The binder in this story covers a mostly beta-strand surface on a DUF4440 domain-containing protein from Hypocreales, reaching onto the neighboring loops and a bit of helix. It is a helical minibinder of 91 residues. Every structure and outcome here comes from modelling, and none has been checked at the bench.

The target sequence: MGEPKKGTILARNKEGTLEASALLWRALTSDKPETFRKYVTKDAVLAEPDRRVYSPKTEPTLDEYIEDDYEPWTAYKIHGEPEFVEIDMMASALTYRVTAWKLKGGEMVATEGWCSSVFRQGPGGDWRCCCHHMAKI

The starting binder: MREEERRRVIEELLDYVNIDQVSKLPKEQIKQLFRSMLEVMRRDPDDEDSFFEFSEDADEEEIDREEEELVEELVDEVEKLIEERKRRRRR

Predicted complex (target, then binder):
């Protein structure tokens, strides 16, 4: 077996990254902290509209925020094809436009934003989010 | 709207919804969500695969009726999924 073609390796990493993005959004739409911990790394940084930045170094920490105060999105829609960036063999990023819905004061409110999501490949070959930023438009 | 396009829209939209979060909402809020999502999907210039049209020759009243029928069908599908999840969890 010769070396894998460059495009083939890149294609597999992009596919894994896109899958991890879908799993990230499963976590962002879930009220269960265990779902978040499954798809987001322990050392992750999260920044969403109208919220402060959360990380292991903040107070509250990201884990405390997810456990105690997180208010999940109800639904989302990623617009078009996300832009993929290969950072290295085990790290990648996606940039994309999203609309996400959340109940606010009895109203279902849509928020449009730009997202950047960064992923790292773990020892088992799975990709998980280690940084997610949604900037409101 | 053609039946195959209608089914595609329903399947695609439901992939973007968290059933557990929707199950907590009153029916009118679920309808509000779906109306908003349909508007976003219909007018999205960046996602041609999600684009759809109501019947080309339809007047405004007919378009409103088609949209509301699609929303009702989406609500029905969500209610079925919620019930199926409840049965599976009890096992």
């Amino acid at each position: 077996m010769g070396e894998p073609k460059k495009g083939t390796i890149l294609a597999r990493n992009k596919e894994g990254t896109l899958e991890a993005s879908a799993l990230l959004w499963r976590a962002l739409t879930s009220d269960k902290p265990e779902t978040f911990r499954k798809y987001v790394t322990k050392d992750a940084v999260l920044a969403e509209p109208d919220r402060r930045v959360y990380s292991p170094k903040t107070e509250p920490t990201l884990d405390e925020y997810i456990e105690d105060d997180y208010e999940p999105w109800t639904a989302y829609k990623i617009h078009g094809e996300p832009e993929f960036v290969e950072i290295d063999m085990m790290a990648s990023a996606l940039t994309y436009r999203v609309t996400a819905w959340k109940l606010k004061g009895g109203e279902m409110v849509a928020t449009e934003g730009w997202c950047s999501s960064v992923f790292r490949q773990g020892p088992g070959g799975d990709w998980r989010c280690c940084c997610h930023h949604m900037a409101k438009i | 709207m053609r039946e195959e396009e209608r089914r595609r829209v329903i399947e695609e939209l439901l992939d973007y919804v968290n059933i557990d979060q929707v199950s907590k909402l009153p029916k009118e809020q679920i309808k509000q969500l779906f109306r908003s999502m349909l508007e976003v999907m219909r007018r999205d210039p960046d996602d041609e695969d999600s684009f759809f049209e109501f019947s080309e020759d339809a007047d405004e009243e007919e378009i409103d009726r088609e949209e509301e029928e699609l929303v009702e069908e989406l609500v029905d599908e969500v209610e079925k999924l919620i019930e199926e999840r409840k049965r599976r969890r009890r096992r």

In the starting model, the binder's third helix lies across the target's Ala75, Trp101 and Met108. On one side, binder Tyr16 and Asn18 make backbone hydrogen bonds to the target strand carrying Thr74 and Tyr76. On the other, binder Asp44, Asp46 and Asp47 face the target's positively charged Lys77 and Arg97. Each mutant is built on the best design so far, the incumbent, and compared with it.

Is the mutant with tyrosine 16 to phenylalanine and valine 22 to tyrosine an improvement on the incumbent?

Result: No, it's a predicted step backward. Tyr16, in the binder's first helix, rests against target Tyr76 and Lys77 and bonds to the Tyr76 backbone. Phe16 holds no lasting contact, and Tyr22 in the second helix only grazes the target. Binder Asn18 also loses its backbone bond to target Thr74, suggesting that this edge loosens, though either mutation could be responsible.

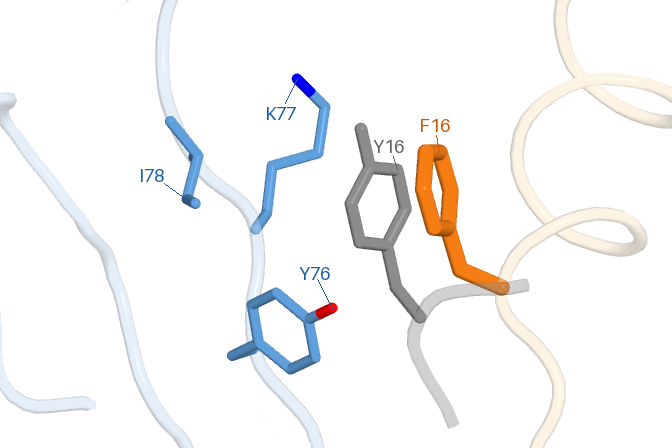
Tyrosine 16 to phenylalanine near target Tyr76, Lys77 and Ile78, with the old side chain gray, the new one orange and target residues blue. Dashes in these pictures mark polar contacts in a single prediction; some don't hold up in repeat predictions, and the text doesn't count them.

Gain, loss or no change from asparagine 18 to glutamine with serine 36 to aspartate?

Result: A predicted loss. The longer Gln18, in a binder loop, still bonds to target Thr29 but no longer to its backbone. In the third helix, Asp36 gives up the hydrogen bond that Ser36 makes with target Trp101. Burying a charge against that ring may be costly, but the two effects can't be separated.

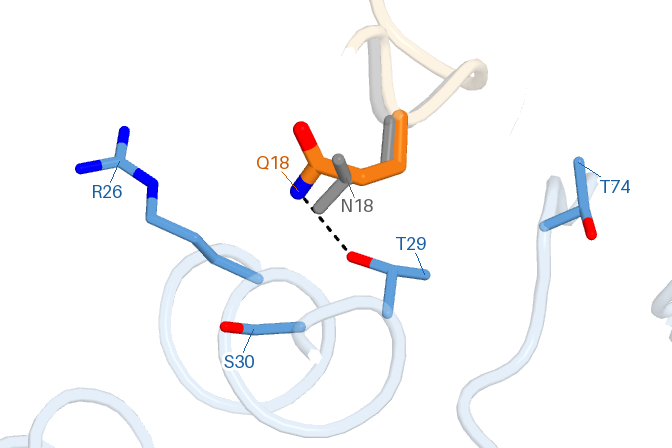
Asparagine 18 to glutamine beside target Thr29, Ser30 and Thr74.

True or false: with methionine 37 to leucine and aspartate 47 to glutamate, the binder no longer binds as well as the incumbent.

Result: True, it is predicted to bind less well. Met37 in the third helix touches target Ala75 and Trp101, while the shorter, branched leucine reaches only Trp101. Glu47 preserves the binder loop's salt bridge to target Lys77, so the lost packing is the likelier culprit.

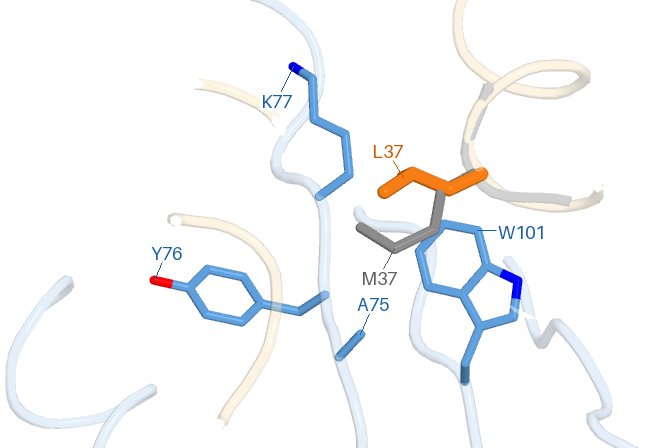
Methionine 37 to leucine near target Ala75 and Trp101.

Do asparagine 18 to leucine and glutamine 32 to arginine make a weaker or stronger partner for the target?

Result: Weaker, the model suggests. Leu18 leans on target Thr29 and Tyr76, but its side chain cannot hydrogen bond, and the backbone bonds from binder positions 16 and 18 vanish too. Arg32, in the third helix, trades a bond to the target's Met108 backbone for packing and a salt bridge with Glu107, apparently too little to compensate.

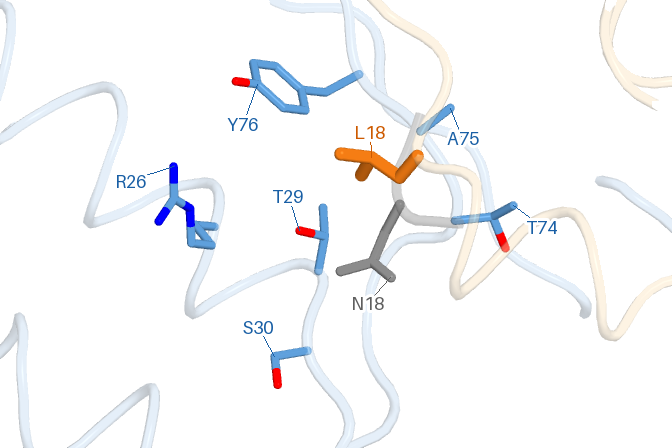
Asparagine 18 to leucine among target Thr29, Thr74 and Tyr76.

What happens to binding when the binder carries leucine 33 to tryptophan?

Result: Predicted binding deteriorates sharply. Leu33, in the third helix, nestles among target Ala75, Trp101 and Met108. Tryptophan touches the same residues, but binder Gln29, Met37 and Val40 all give up packing. The big ring probably props the helix away from the surface.

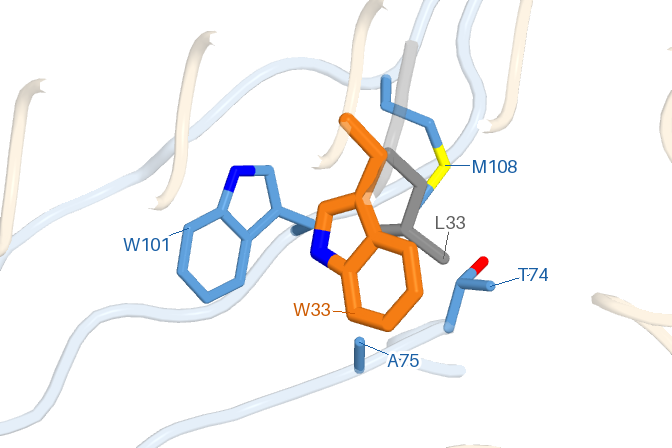
Leucine 33 to tryptophan among target Ala75, Trp101 and Met108.

Is the mutant with lysine 24 to asparagine and leucine 33 to phenylalanine an improvement on the incumbent?

Result: No, it's a large predicted step backward. Neutral Asn24, in the second helix, drops the salt bridge to target Asp31. Phe33 keeps leucine's partners, but binder Gln29 slips off target Leu103, as it does with tryptophan. Crowding is plausible, although the lost charge pair clouds the picture.

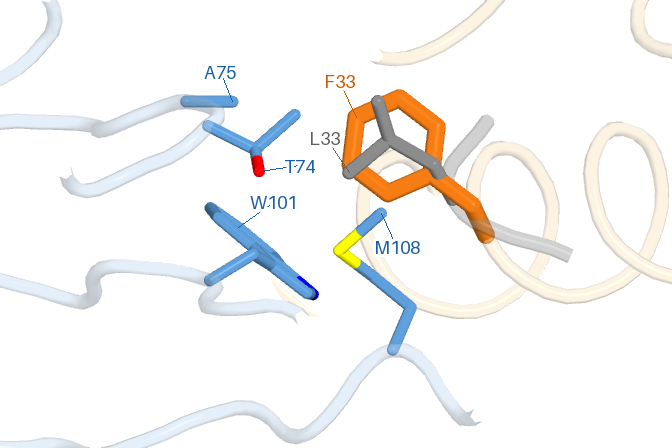
Leucine 33 to phenylalanine beside target Ala75, Trp101 and Met108.

Gain, loss or no change from leucine 33 to methionine?

Result: A loss in predicted binding, milder than with the rings. Met33 stays on target Trp101 and Met108 but swaps Ala75 for Thr74. A flexible chain may adapt to the site without filling it as snugly as leucine.

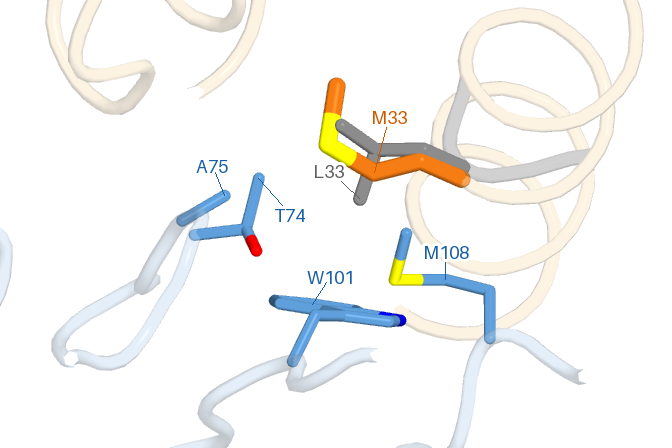
Leucine 33 to methionine near target Thr74, Trp101 and Met108.

True or false: with valine 17 to isoleucine and methionine 37 to phenylalanine, the binder no longer binds as well as the incumbent.

Result: True, the prediction is weaker binding. Both original binder residues press on target Ala75. Ile17, in the loop after the first helix, merely brushes it, while Phe37 lies against target Lys77 and Trp101. Larger hydrophobic side chains seem to cover this small alanine less well.

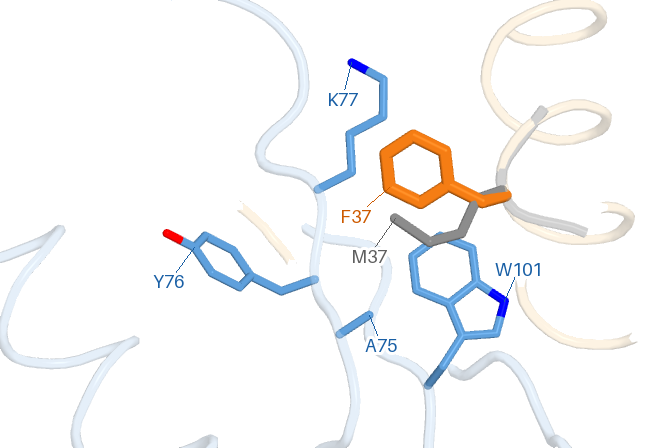
Methionine 37 to phenylalanine near target Ala75, Lys77 and Trp101.

Does leucine 33 to isoleucine make a weaker or stronger partner?

Result: Much weaker, by prediction. Ile33 touches target Thr74 and Met108 but leaves Ala75 and Trp101, and binder Gln32 loses its bond to the Met108 backbone. Isoleucine is leucine's size but branches closer to the backbone, so shape appears to matter as much as bulk.

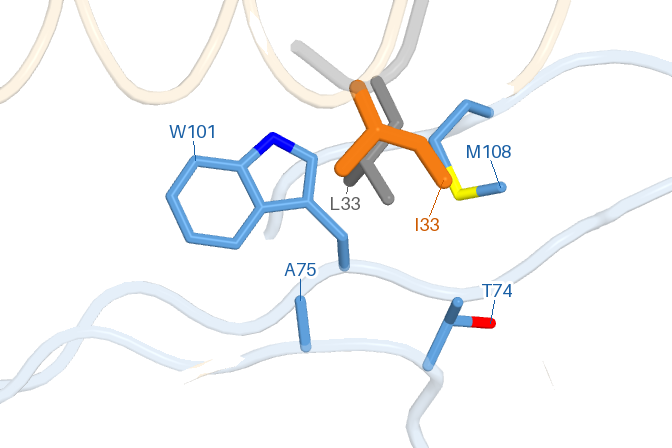
Leucine 33 to isoleucine among target Thr74, Trp101 and Met108.

What happens to binding when the binder carries glutamine 32 to valine?

Result: Predicted binding improves, and this mutant becomes the incumbent. Val32 replaces a hydrogen bond to the target's Met108 backbone with packing against that residue. Binder Leu25 settles onto target Leu103 and Met108, and binder Gln29 moves its hydrogen bond from the Gly106 backbone to that of Met108. Binder Leu33 lets go of target Ala75, but the enlarged hydrophobic cluster seems to outweigh this.

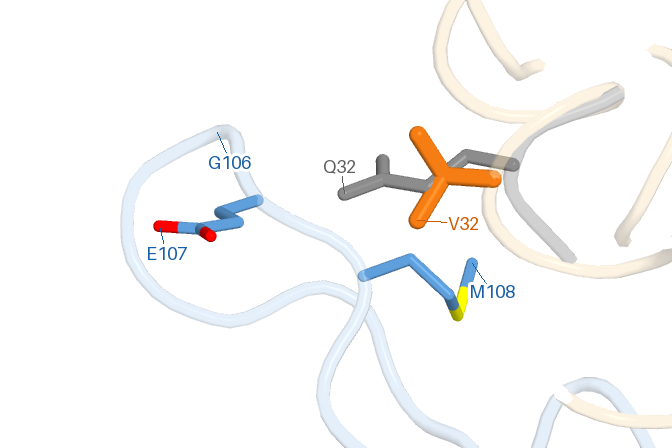
Glutamine 32 to valine beside target Gly106, Glu107 and Met108.

Is the glutamine 29 to asparagine mutant an improvement on the incumbent, which now carries Val32?

Result: No, the model puts it a step behind. Gln29, in the binder's third helix, lies along target Leu103 and Glu107 while bonding to the Met108 backbone. Asparagine offers the same amide on a shorter arm and hardly makes contact, so reach is probably the issue.

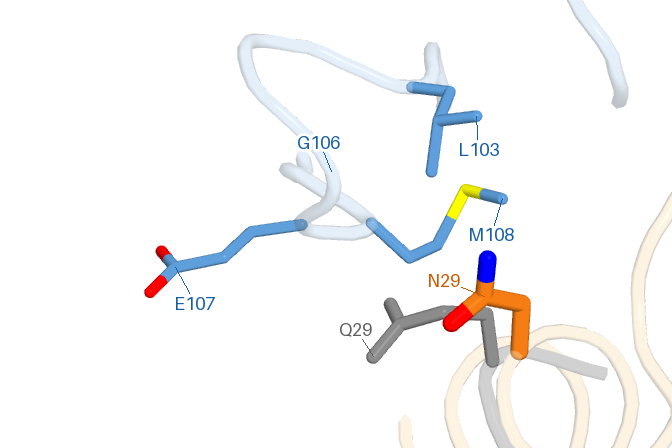
Glutamine 29 to asparagine near target Leu103, Glu107 and Met108.

Gain, loss or no change from tyrosine 16 to lysine with aspartate 46 to glutamate?

Result: A computed loss. Lys16 keeps the backbone bond and packing with target Tyr76 but leaves Lys77, whose charge it shares. In the binder's acidic loop, Glu46 loses aspartate's salt bridge to target Arg97 and its packing on His79. Either could hurt, and keeping a charge clearly doesn't guarantee keeping its partner.

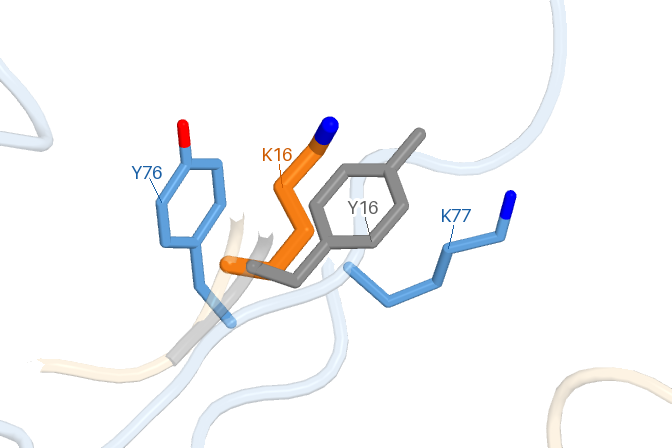
Tyrosine 16 to lysine beside target Tyr76 and Lys77.

True or false: with aspartate 64 to alanine, the binder no longer binds as well as the incumbent.

Result: False; it is predicted to bind about as well. Position 64 is in the binder's fourth helix, and neither side chain engages the target. The incumbent stays, with its aspartate.

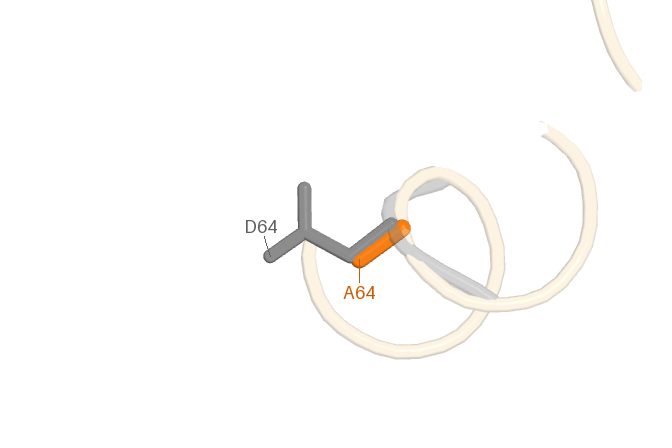
Aspartate 64 to alanine, with no target residue close enough to draw.

Does methionine 37 to glutamine make a weaker or stronger partner?

Result: Weaker, according to the model. Gln37 holds target Trp101 but loses Ala75, and binder Val40 comes off target Thr99. Leucine and phenylalanine also miss Ala75 from here, which suggests that the spot suits a chain that is long, slim and nonpolar all at once.

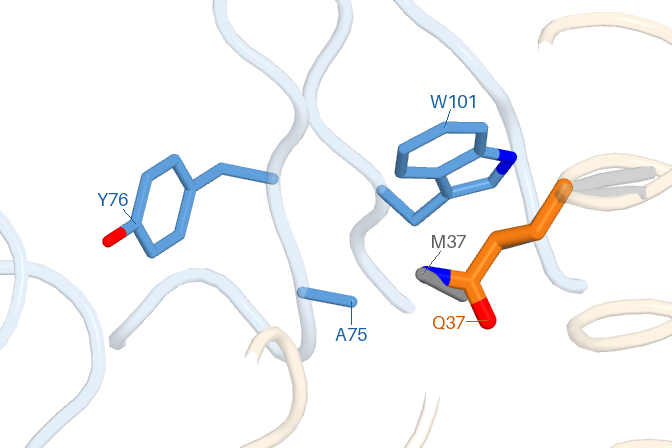
Methionine 37 to glutamine near target Ala75 and Trp101.

What happens to binding when the binder carries valine 22 to alanine and phenylalanine 51 to arginine?

Result: Binding is expected to improve, and both mutations join Val32 in the incumbent. Ala22, like valine, only skims target Thr74, and loop position 51 has no lasting target contact before or after. Nearby, binder Asp47 meets target Gly80 and binder Ser50 bonds to target Lys77. Those contacts also turn up in mutants that fail to improve, so they don't fully explain the gain, and neither mutation can take sole credit.

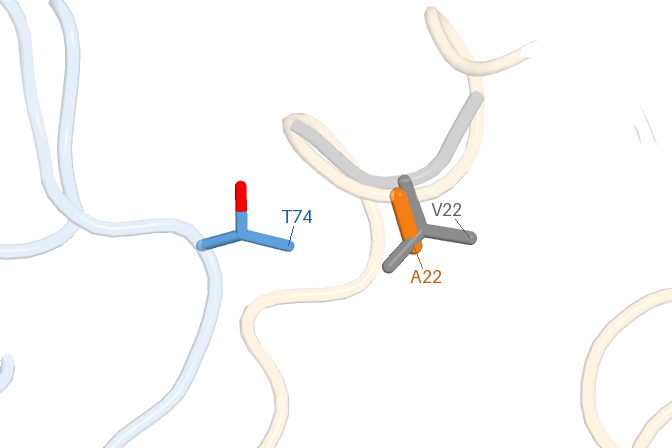
Valine 22 to alanine beside target Thr74.

Is the methionine 41 to arginine mutant an improvement on the incumbent?

Result: No, it's predicted to be a step back. Met41, in the third helix, rests on target Lys77, whereas arginine scarcely touches it, perhaps repelled by the like charge. Binder Val17 and Met37 also lose hold of target Ala75.

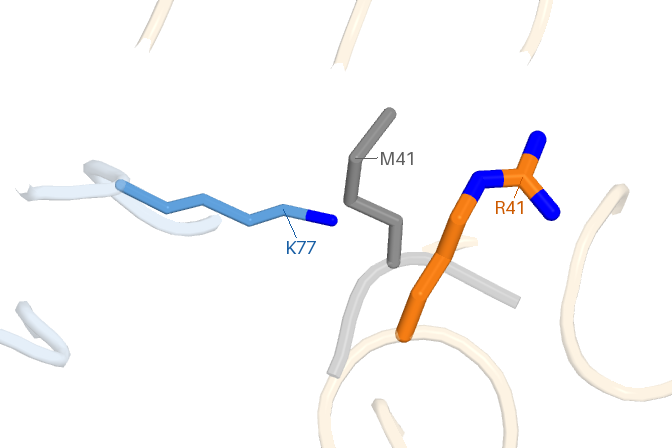
Methionine 41 to arginine beside target Lys77.

Gain, loss or no change from serine 50 to histidine?

Result: A modelled loss. The small hydroxyl of Ser50, in a binder loop, hydrogen bonds to target Lys77. Histidine finds no stable contact, probably because its bulkier ring can't take up the same position.

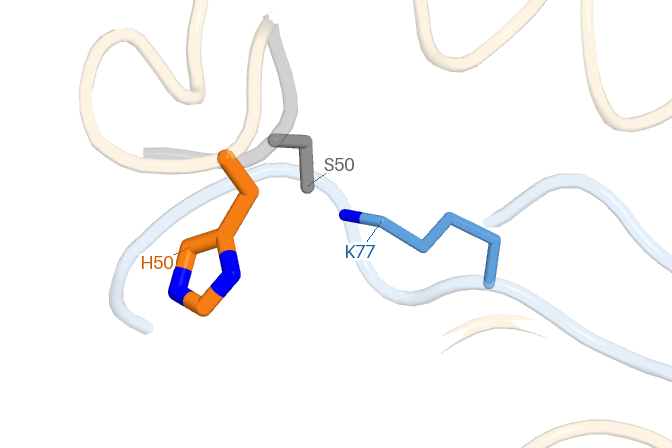
Serine 50 to histidine near target Lys77.

True or false: with lysine 24 to histidine and valine 40 to glutamate, the binder no longer binds as well as the incumbent.

Result: False; predicted binding is about level, and neither mutation is kept. His24 forfeits the salt bridge to target Asp31. Glu40, in the third helix, retains valine's contact with target Trp101, reaches His79 and hydrogen bonds to Thr99. A loss and a gain may cancel, or both may be small.

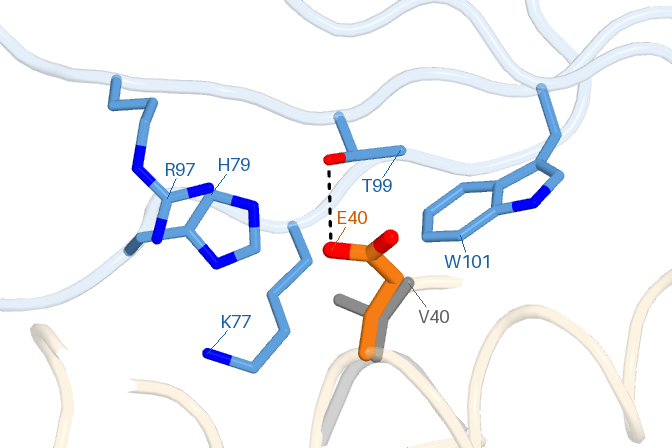
Valine 40 to glutamate among target His79, Thr99 and Trp101.

Does leucine 33 to phenylalanine, on its own, make a weaker or stronger partner?

Result: Far weaker, the model indicates. Phe33 adds target Ala75 to leucine's contacts, but binder Val17, Gln29 and Val32 come away from target Ala75, Leu103 and Met108, respectively. With Lys24 intact, the ring alone is enough to do the damage, probably by displacing its neighbors.

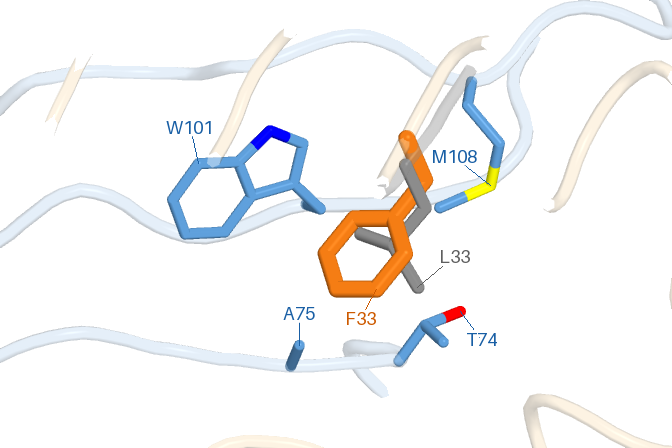
Leucine 33 to phenylalanine among target Thr74, Ala75, Trp101 and Met108.

The best design overall carries valine 22 to alanine, glutamine 32 to valine and phenylalanine 51 to arginine. It is predicted to bind far better than the starting design, with a confidently modelled interface.

Its sequence: MREEERRRVIEELLDYVNIDQASKLPKEQIKVLFRSMLEVMRRDPDDEDSRFEFSEDADEEEIDREEEELVEELVDEVEKLIEERKRRRRR

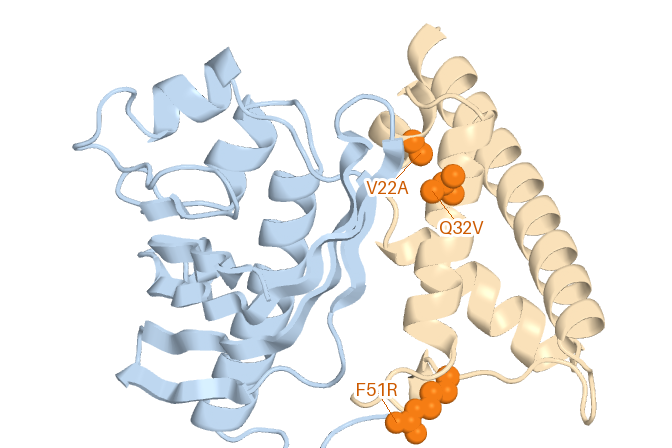
The final complex, with the target pale blue, the binder pale orange and side chains that differ from the start as orange spheres.

So what does this target want? Above all, the predictions favor well-fitted hydrophobic side chains over its Ala75, Trp101, Leu103 and Met108. On the binder, that means leucine at 33, where rings and isoleucine fare especially badly and methionine also falls short. It means methionine at 37, and valine at 32 alongside Leu25, with Gln29 long enough to reach the target's Met108 backbone.

Around that core, the models favor keeping binder Tyr16, Val17 and Asn18 along the target strand, and Ser36 bonded to target Trp101, though the evidence comes from paired mutations. The target's Lys77 and Arg97 are best met by the binder's aspartates, with Met41 and a small Ser50 beside the lysine. Ala22 and Arg51 are favored as a pair, for unclear reasons, while binder position 64 tolerates alanine. The things to avoid are extra bulk in the core, shortened side chains that no longer reach their partners, and positive charge right against target Lys77.